Changing a minibinder against a Paraglomus protein

The target is 9364_t:CDS:1 from Paraglomus, and the sequence used here may be one domain of it.

Target sequence: MSVGSVCPLIDDLLFIKGTPTVLGEVPQAGEKRIYVVEFWASWCWPCRESIPHLSELGEKYKNRGVTVVGVTREKDYDKVKQFVAEMGDKMSYNVAIDVNLAAREALYVPSNAPGIPKAFVLVNNVVFWHGHPVDDDIEAEIIKAIETN

Starting binder sequence: MTEDQREYLRGVVEALEQADDDEELEDIHATFRAQVRRDPELAPLIPEVEAVVERARERIRRAR

Modelled complex:
């Protein structure tokens, strides 16, 4: 998946925390929304580092049009809900289960991700950047997305 | 092996044992391998994880 690729409509995520969010909507004229999408799992040890980092960034940039969404493909919904509840304020953004794997097929698979955590920065429905939410400088990419017209 | 490493191992093993198809299994496996490349101190976990992966592959194959 190249930077500049179009994210198709993803409207079937099951949100278990925060505000239900649709990804891949075609923007209206003049609309600019920035989405930070992280693929994670409750068993993913390095995701425990990225989760509070993304929570901090979500709070920092929420008034700049930035929405953070965490997406897992795990099927044990009670275990996922329990993990999210235990993280509490350390995981303060919108969290969803990818029940039909639409987000996986639209973003994760085409990106040739080497594993999770894996993150995307979308400007409206266009992939602006993808990479590792801790090893790479995702905050710099969020700032670039905010500043790019 | 530290207690954090043992907890990580248990979580990875549980995820591998619950995987329903090859794509899910290989994604978990790839994530583990990527984490070992990032943190070589996890190398002692490799033998057990590889054994669990192979058993999970066989389980999924038989379930088809």
């Amino acid at each position: 998946m190249s930077v500049g690729s179009v994210c198709p409509l993803i409207d079937d995520l099951l949100f278990i925390k925060g505000t239900p969010t649709v990804l891949g909507e075609v923007p209206q004229a003049g609309e600019k929304r920035i989405y930070v999408v992280e693929f994670w799992a409750s068993w993913c040890w390095p995701c425990r580092e990225s989760i509070p980092h993304l929570s901090e960034l979500g709070e920092k940039y929420k008034n700049r049009g930035v929405t953070v969404v965490g997406v897992t493909r795990e099927k044990d919904y009670d275990k996922v809900k329990q993990f999210v509840a235990e993280m509490g304020d350390k995981m303060s953004y919108n969290v969803a289960i990818d029940v039909n794997l639409a987000a996986r097929e639209a973003l994760y698979v085409p990106s040739n991700a080497p594993g999770i955590p894996k993150a995307f920065v979308l400007v409206n429905n266009v992939v602006f950047w993808h990479g590792h939410p801790v090893d790479d400088d995702i905050e710099a990419e969020i700032i670039k997305a905010i500043e790019t017209n | 092996m530290t207690e954090d490493q043992r907890e990580y191992l248990r979580g990875v093993v549980e995820a591998l044992e619950q995987a329903d198809d090859d794509e899910e299994l290989e994604d978990i496996h790839a994530t583990f391998r990527a984490q070992v490349r990032r943190d070589p101190e996890l190398a002692p976990l490799i033998p057990e994880v590889e054994a669990v992966v192979e058993r999970a592959r066989e389980r999924i194959r038989r379930a088809r």

All the structures and binding effects that follow come from computation, not from measurement.

Does Q18→K reduce the binder's predicted affinity for the target? Q18, in the binder's first helix, has no steady contact with it. No, predicted affinity seems steady. The lysine forms a salt bridge with the target's D76, but an exposed charge pair may gain little over contact with water. The starting design remains the baseline, the best design so far and the one each mutant is built on.

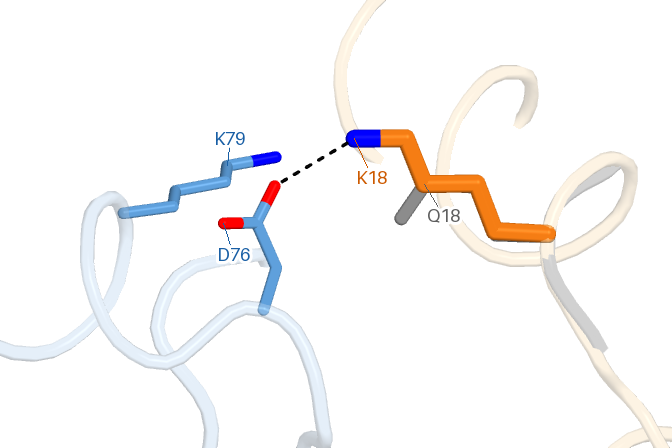
Q18→K near the target's D76 and K79, with the old side chain in gray, the new one in orange and target residues in blue. The close-ups each come from a single predicted structure, whose polar contacts are dashed; the description keeps to bonds found in a majority of the models.

Can you tell whether E23→Q damages the interface? E23, in the second helix, packs against the target's R104 and forms a salt bridge with it, but also lies near the like-charged E105. No, predicted binding likely holds. Glutamine rests against the target's R104 and V109, and losing an attraction along with a repulsion may roughly cancel out. The baseline keeps E23.

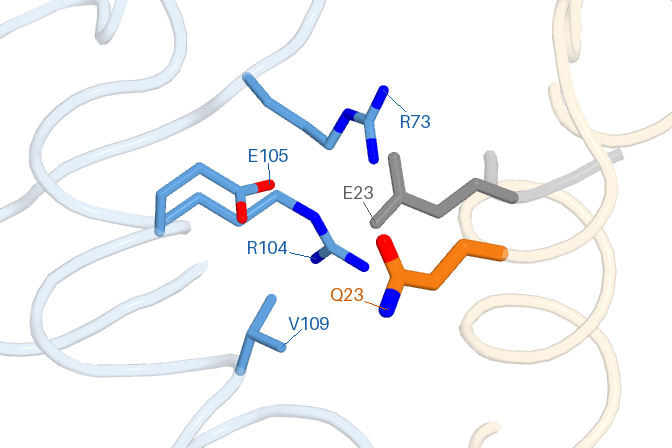
E23→Q with the target's R73, R104, E105 and V109.

Would E7→D disrupt binding? E7 reaches from the first helix to make a salt bridge with the target's R48. No, modelled binding looks undisturbed. The shorter aspartate has no lasting contact with the target, which suggests that the bridge contributes little. E7 stays.

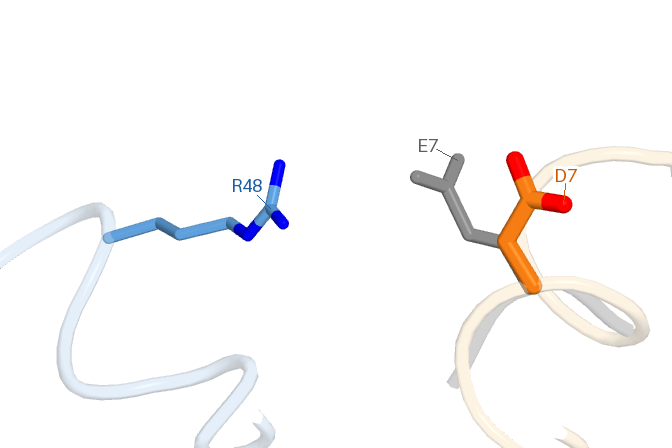
E7→D beside the target's R48.

Is the A30→R mutant expected to be a poorer binder than the baseline? A30, in the second helix, only grazes P114 in a target loop. No, it is predicted to be a better binder. Arginine packs against P114, probably because its long chain can cover a proline ring that alanine hardly reaches. The binder's E23 also draws away from the target's R104 and E105. A30→R joins the baseline.

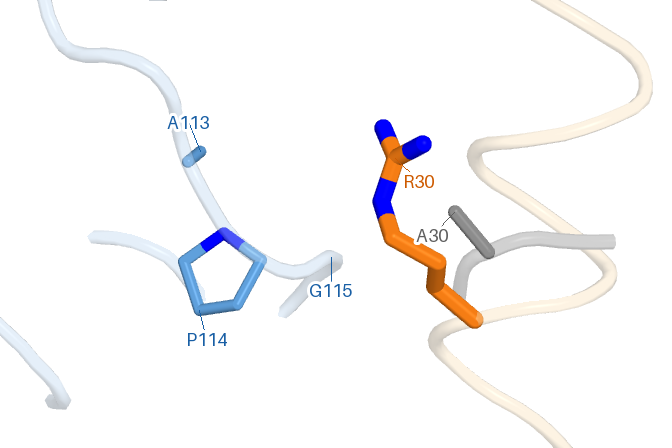
A30→R beside the target's A113, P114 and G115.

Does D27→A lower the computed affinity? D27, in the second helix, packs against the target's Y108 and hydrogen bonds to it. Yes, predicted affinity drops sharply, and the binder no longer settles into a credible position on the target. Alanine has neither a hydrogen bonding side chain nor a charge, so the likely loss is a polar anchor near the target's Y108 and R104. D27 is retained.

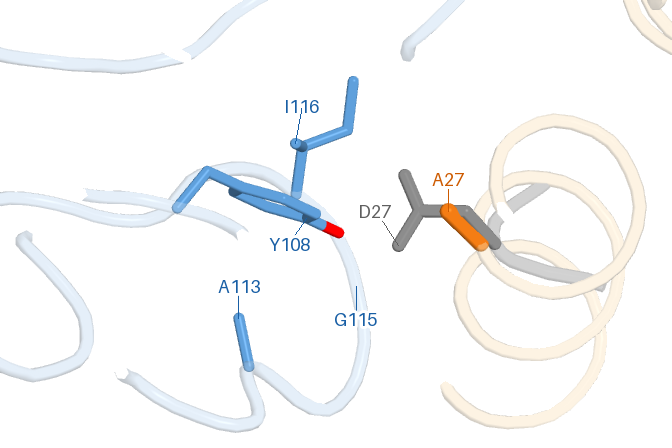
D27→A with the target's Y108, A113, G115 and I116.

Is V12→K harmful to the interface? V12, in the first helix, makes only glancing contact with the target's W43. Yes, predicted binding suffers badly, and no reliable bound arrangement emerges. So light a contact does not explain the drop. One possibility is that valine helps hold the binder's helices together, in a space that cannot accommodate a long, charged lysine. V12 stays.

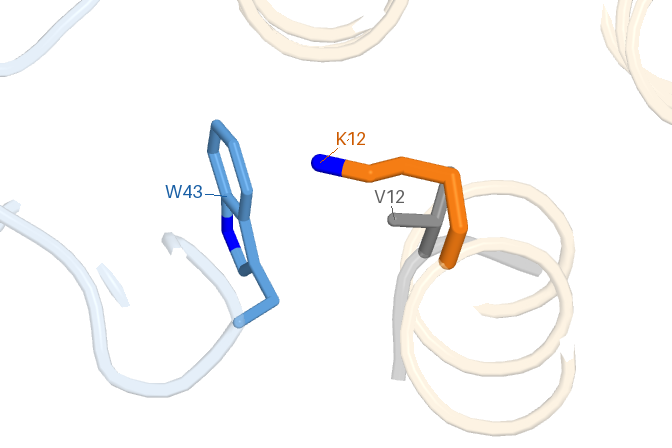
V12→K near the target's W43.

Would E23→K disrupt binding? In the current baseline, E23 just brushes the target's R104 and V109. Yes, modelled binding is severely disrupted. Lysine brushes the same residues, while the binder's E24 loses its salt bridge to the target's K75 and the binder's R30 gains a hydrogen bond to the backbone of P114. Since neutral glutamine is tolerated in the starting design, the trouble is probably the positive charge near R104 more than the missing acid. The change is dropped.

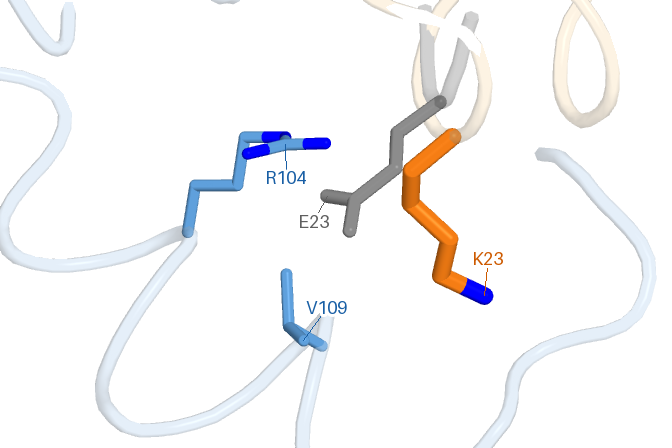
E23→K beside the target's R104 and V109.

Is the D20→N/E24→D mutant predicted to be a poorer binder than the baseline? D20, in the loop after the first helix, forms a salt bridge with the target's K75. E24, in the second helix, bridges to both R73 and K75 and packs against R73. Yes, it is predicted to be a much poorer binder. N20 makes no steady contact and D24 scarcely reaches R73, while the binder's E23 and R30 end up near like charges, the target's E105 and R104. Losing hold of the basic R73 and K75 is a plausible cause, though the blame cannot be divided between the changes. Neither is kept.

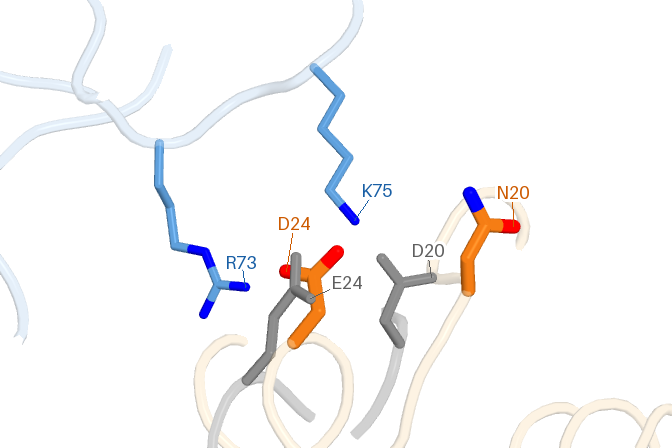
D20→N/E24→D with the target's R73 and K75.

Does G11→S reduce the modelled affinity? G11, in the first helix, lies in light contact with the target's W43. Yes, predicted affinity seems to decrease. Serine touches W43 just as lightly, and the binder's D21 gains a salt bridge to the target's R73, but the same like-charge pairings appear at the binder's E23 and R30. Perhaps even a small side chain here nudges the binder out of place, although the contacts leave this uncertain. G11 stays.

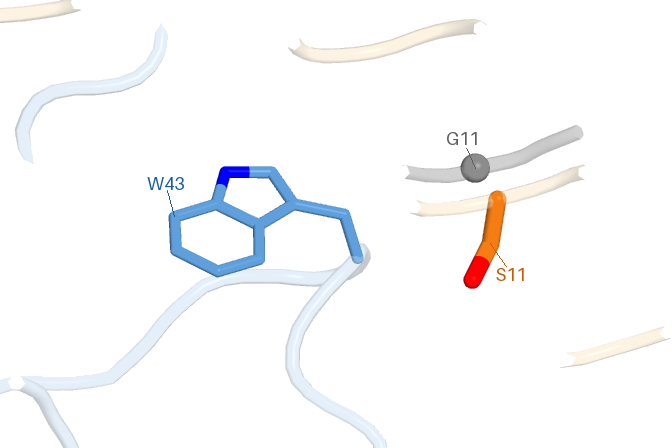
G11→S next to the target's W43.

Can you tell whether A15→K damages the interface? A15, one turn further along the first helix, packs against the target's W43. Yes, predicted binding suffers greatly. Lysine still packs on W43 and adds a salt bridge to the target's E74. Elsewhere, the target's R73 swaps its salt bridge from the binder's E24 to D21, and the binder's E23 approaches E105. The larger residue may force a poorer fit around the tryptophan, at a cost the new bridges cannot repay. The baseline keeps A15.

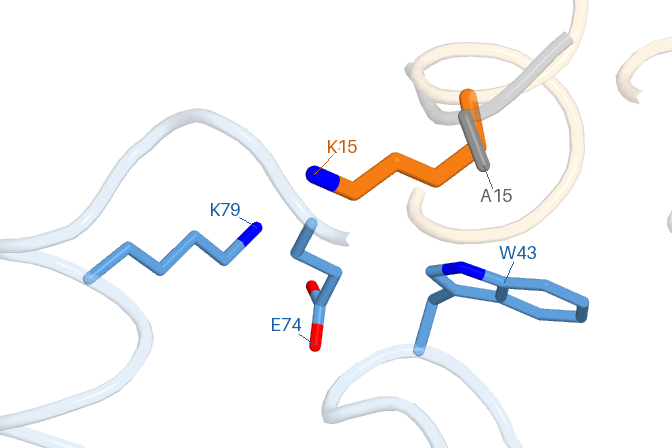
A15→K with the target's W43, E74 and K79.

Would R30→H disrupt binding? R30 packs against the target's P114. Yes, modelled binding weakens. Histidine makes only faint contact with the proline, much as alanine does, and the binder's E23 again sits near the target's E105. Taken together, the residues tried here suggest that the position rewards a long, flexible side chain. R30 is retained.

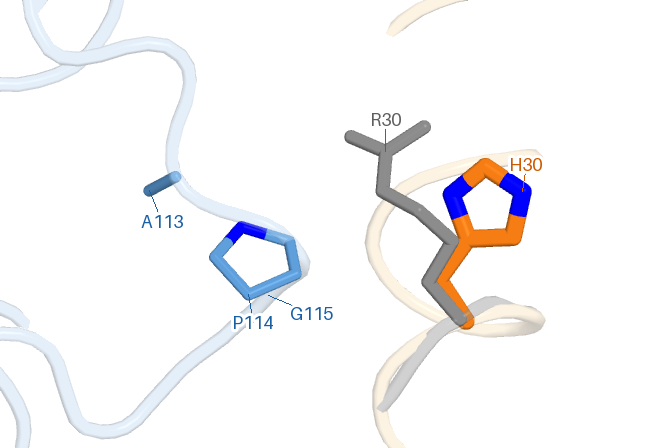
R30→H beside the target's A113, P114 and G115.

Is the Q35→E mutant expected to be a poorer binder than the baseline? Q35, in the second helix, rests against the target's P46. No, the two are predicted to be about equivalent. Glutamate keeps that packing, and the binder's E7 picks up contact with the target's W45. Glutamine and glutamate are nearly the same shape, so shape probably matters more here than charge. Q35 stays.

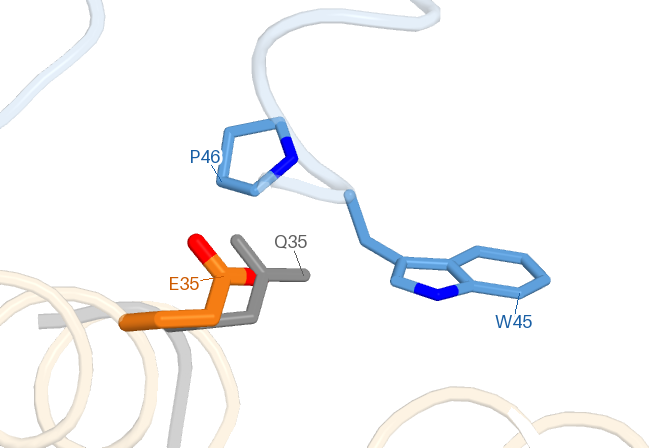
Q35→E with the target's W45 and P46.

Does E23→H lower the computed affinity? The baseline's E23 is still only loosely in touch with the target's R104 and V109. Yes, predicted affinity decreases, though less than with lysine. Histidine packs against R104, so closer contact alone is evidently not enough. Its stiff ring may fit less comfortably than the flexible chain of glutamate or glutamine, and it offers R104 no negative charge. E23 stays.

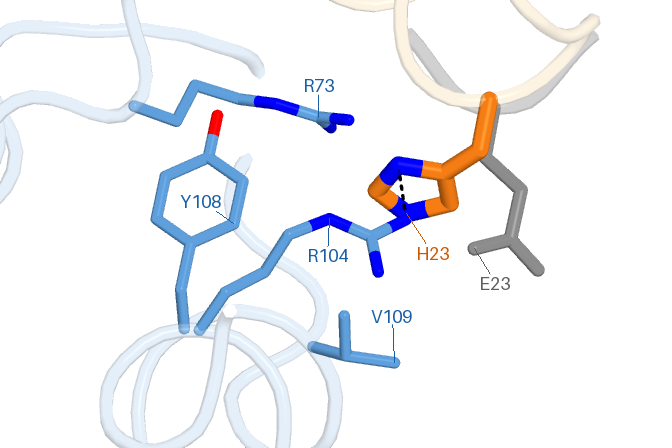
E23→H among the target's R73, R104, Y108 and V109.

Is E14→Q damaging to the interface? E14, in the first helix, forms a salt bridge with the target's K79. No, predicted binding likely holds. Glutamine hydrogen bonds to the same lysine, so a polar partner appears sufficient with or without a charge. The baseline is unchanged.

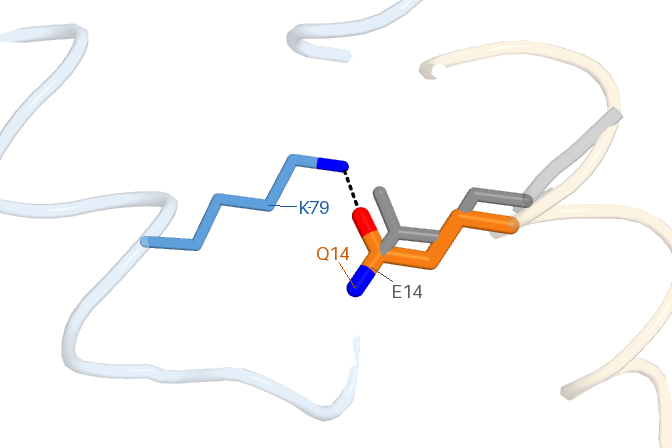
E14→Q beside the target's K79.

Would T31→S disrupt binding? T31, in the second helix, packs against the target's W43 and I116 and hydrogen bonds to the backbone of I116. No, it is predicted to enhance binding. Serine preserves the hydrogen bond and the W43 contact, and packs against G115 in place of I116. Removing threonine's methyl group may let the helix sit more comfortably against this target loop. Elsewhere, the binder's E7 gains packing on the target's W45, and the binder's E24 loses its bridge to R73. T31→S joins the baseline.

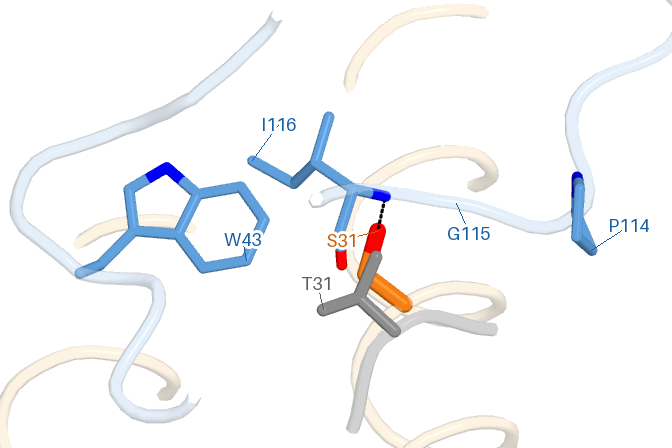
T31→S with the target's W43, P114, G115 and I116.

Is the D4→P/D20→T mutant predicted to be a poorer binder than the baseline? D4, near the start of the first helix, packs against the target's W45, and D20 in the loop has its salt bridge to K75. No, it is predicted to bind better. P4 packs on W45 and T20 hydrogen bonds to K75, which gains a salt bridge from the binder's D21. The binder's R30 settles against P114, and its D27 trades the target's Y108 for a salt bridge to R73. Proline is often comfortable in a helix's first turn and offers a nonpolar ring to the tryptophan, while threonine may let the loop's neighboring acids rearrange. Neither change is tested alone, so the gain belongs to the pair, and both are kept.

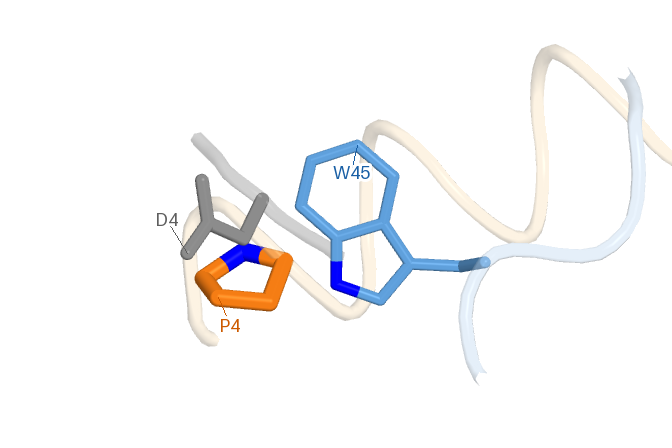
D4→P beside the target's W45.

The best design overall carries D4→P/D20→T/A30→R/T31→S. It is predicted to bind far better than the starting design, and its modelled interface is well defined.

Final binder sequence: MTEPQREYLRGVVEALEQATDDEELEDIHRSFRAQVRRDPELAPLIPEVEAVVERARERIRRAR

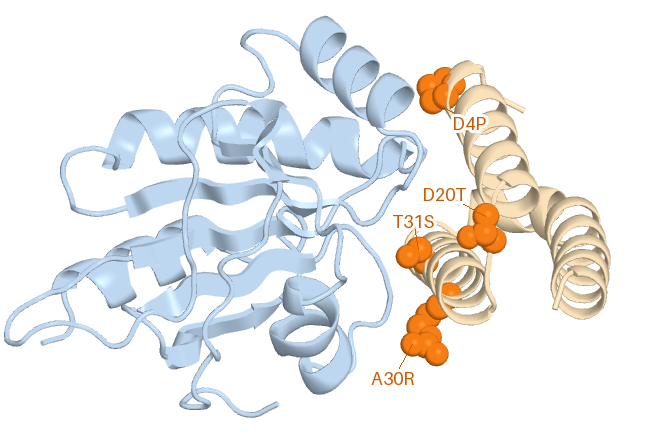
The final complex, with the target in pale blue, the binder in pale orange and the side chains that differ from the start as orange spheres.

For this target, the predictions favor a close fit around its exposed tryptophans. The binder's A15, I28 and S31 pack against W43, while P4, E7 and Y8 cover W45. Position 11 does better as glycine than serine, and lysine is best avoided at 12 and 15. Along the target loop from P114 to I116, the favored residues are a long arginine at binder position 30 and a small serine at 31, whose hydroxyl can reach the target backbone.

The predictions also favor acidic and polar groups facing the target's R73, K75 and R104, supplied by the binder's T20, D21, E23, E24 and D27. Keep the aspartate at 27, even though its partners shift, and avoid stripping the K75 contacts from 20 and 24 together. Position 23 accepts glutamate or glutamine, but fares worse with histidine and much worse with lysine. The binder's R38 pairs with the target's E49 and D135, though its importance is untested. Positions 7, 14, 18 and 35 tolerate the polar swaps tried, and an extra salt bridge does not by itself improve predicted binding.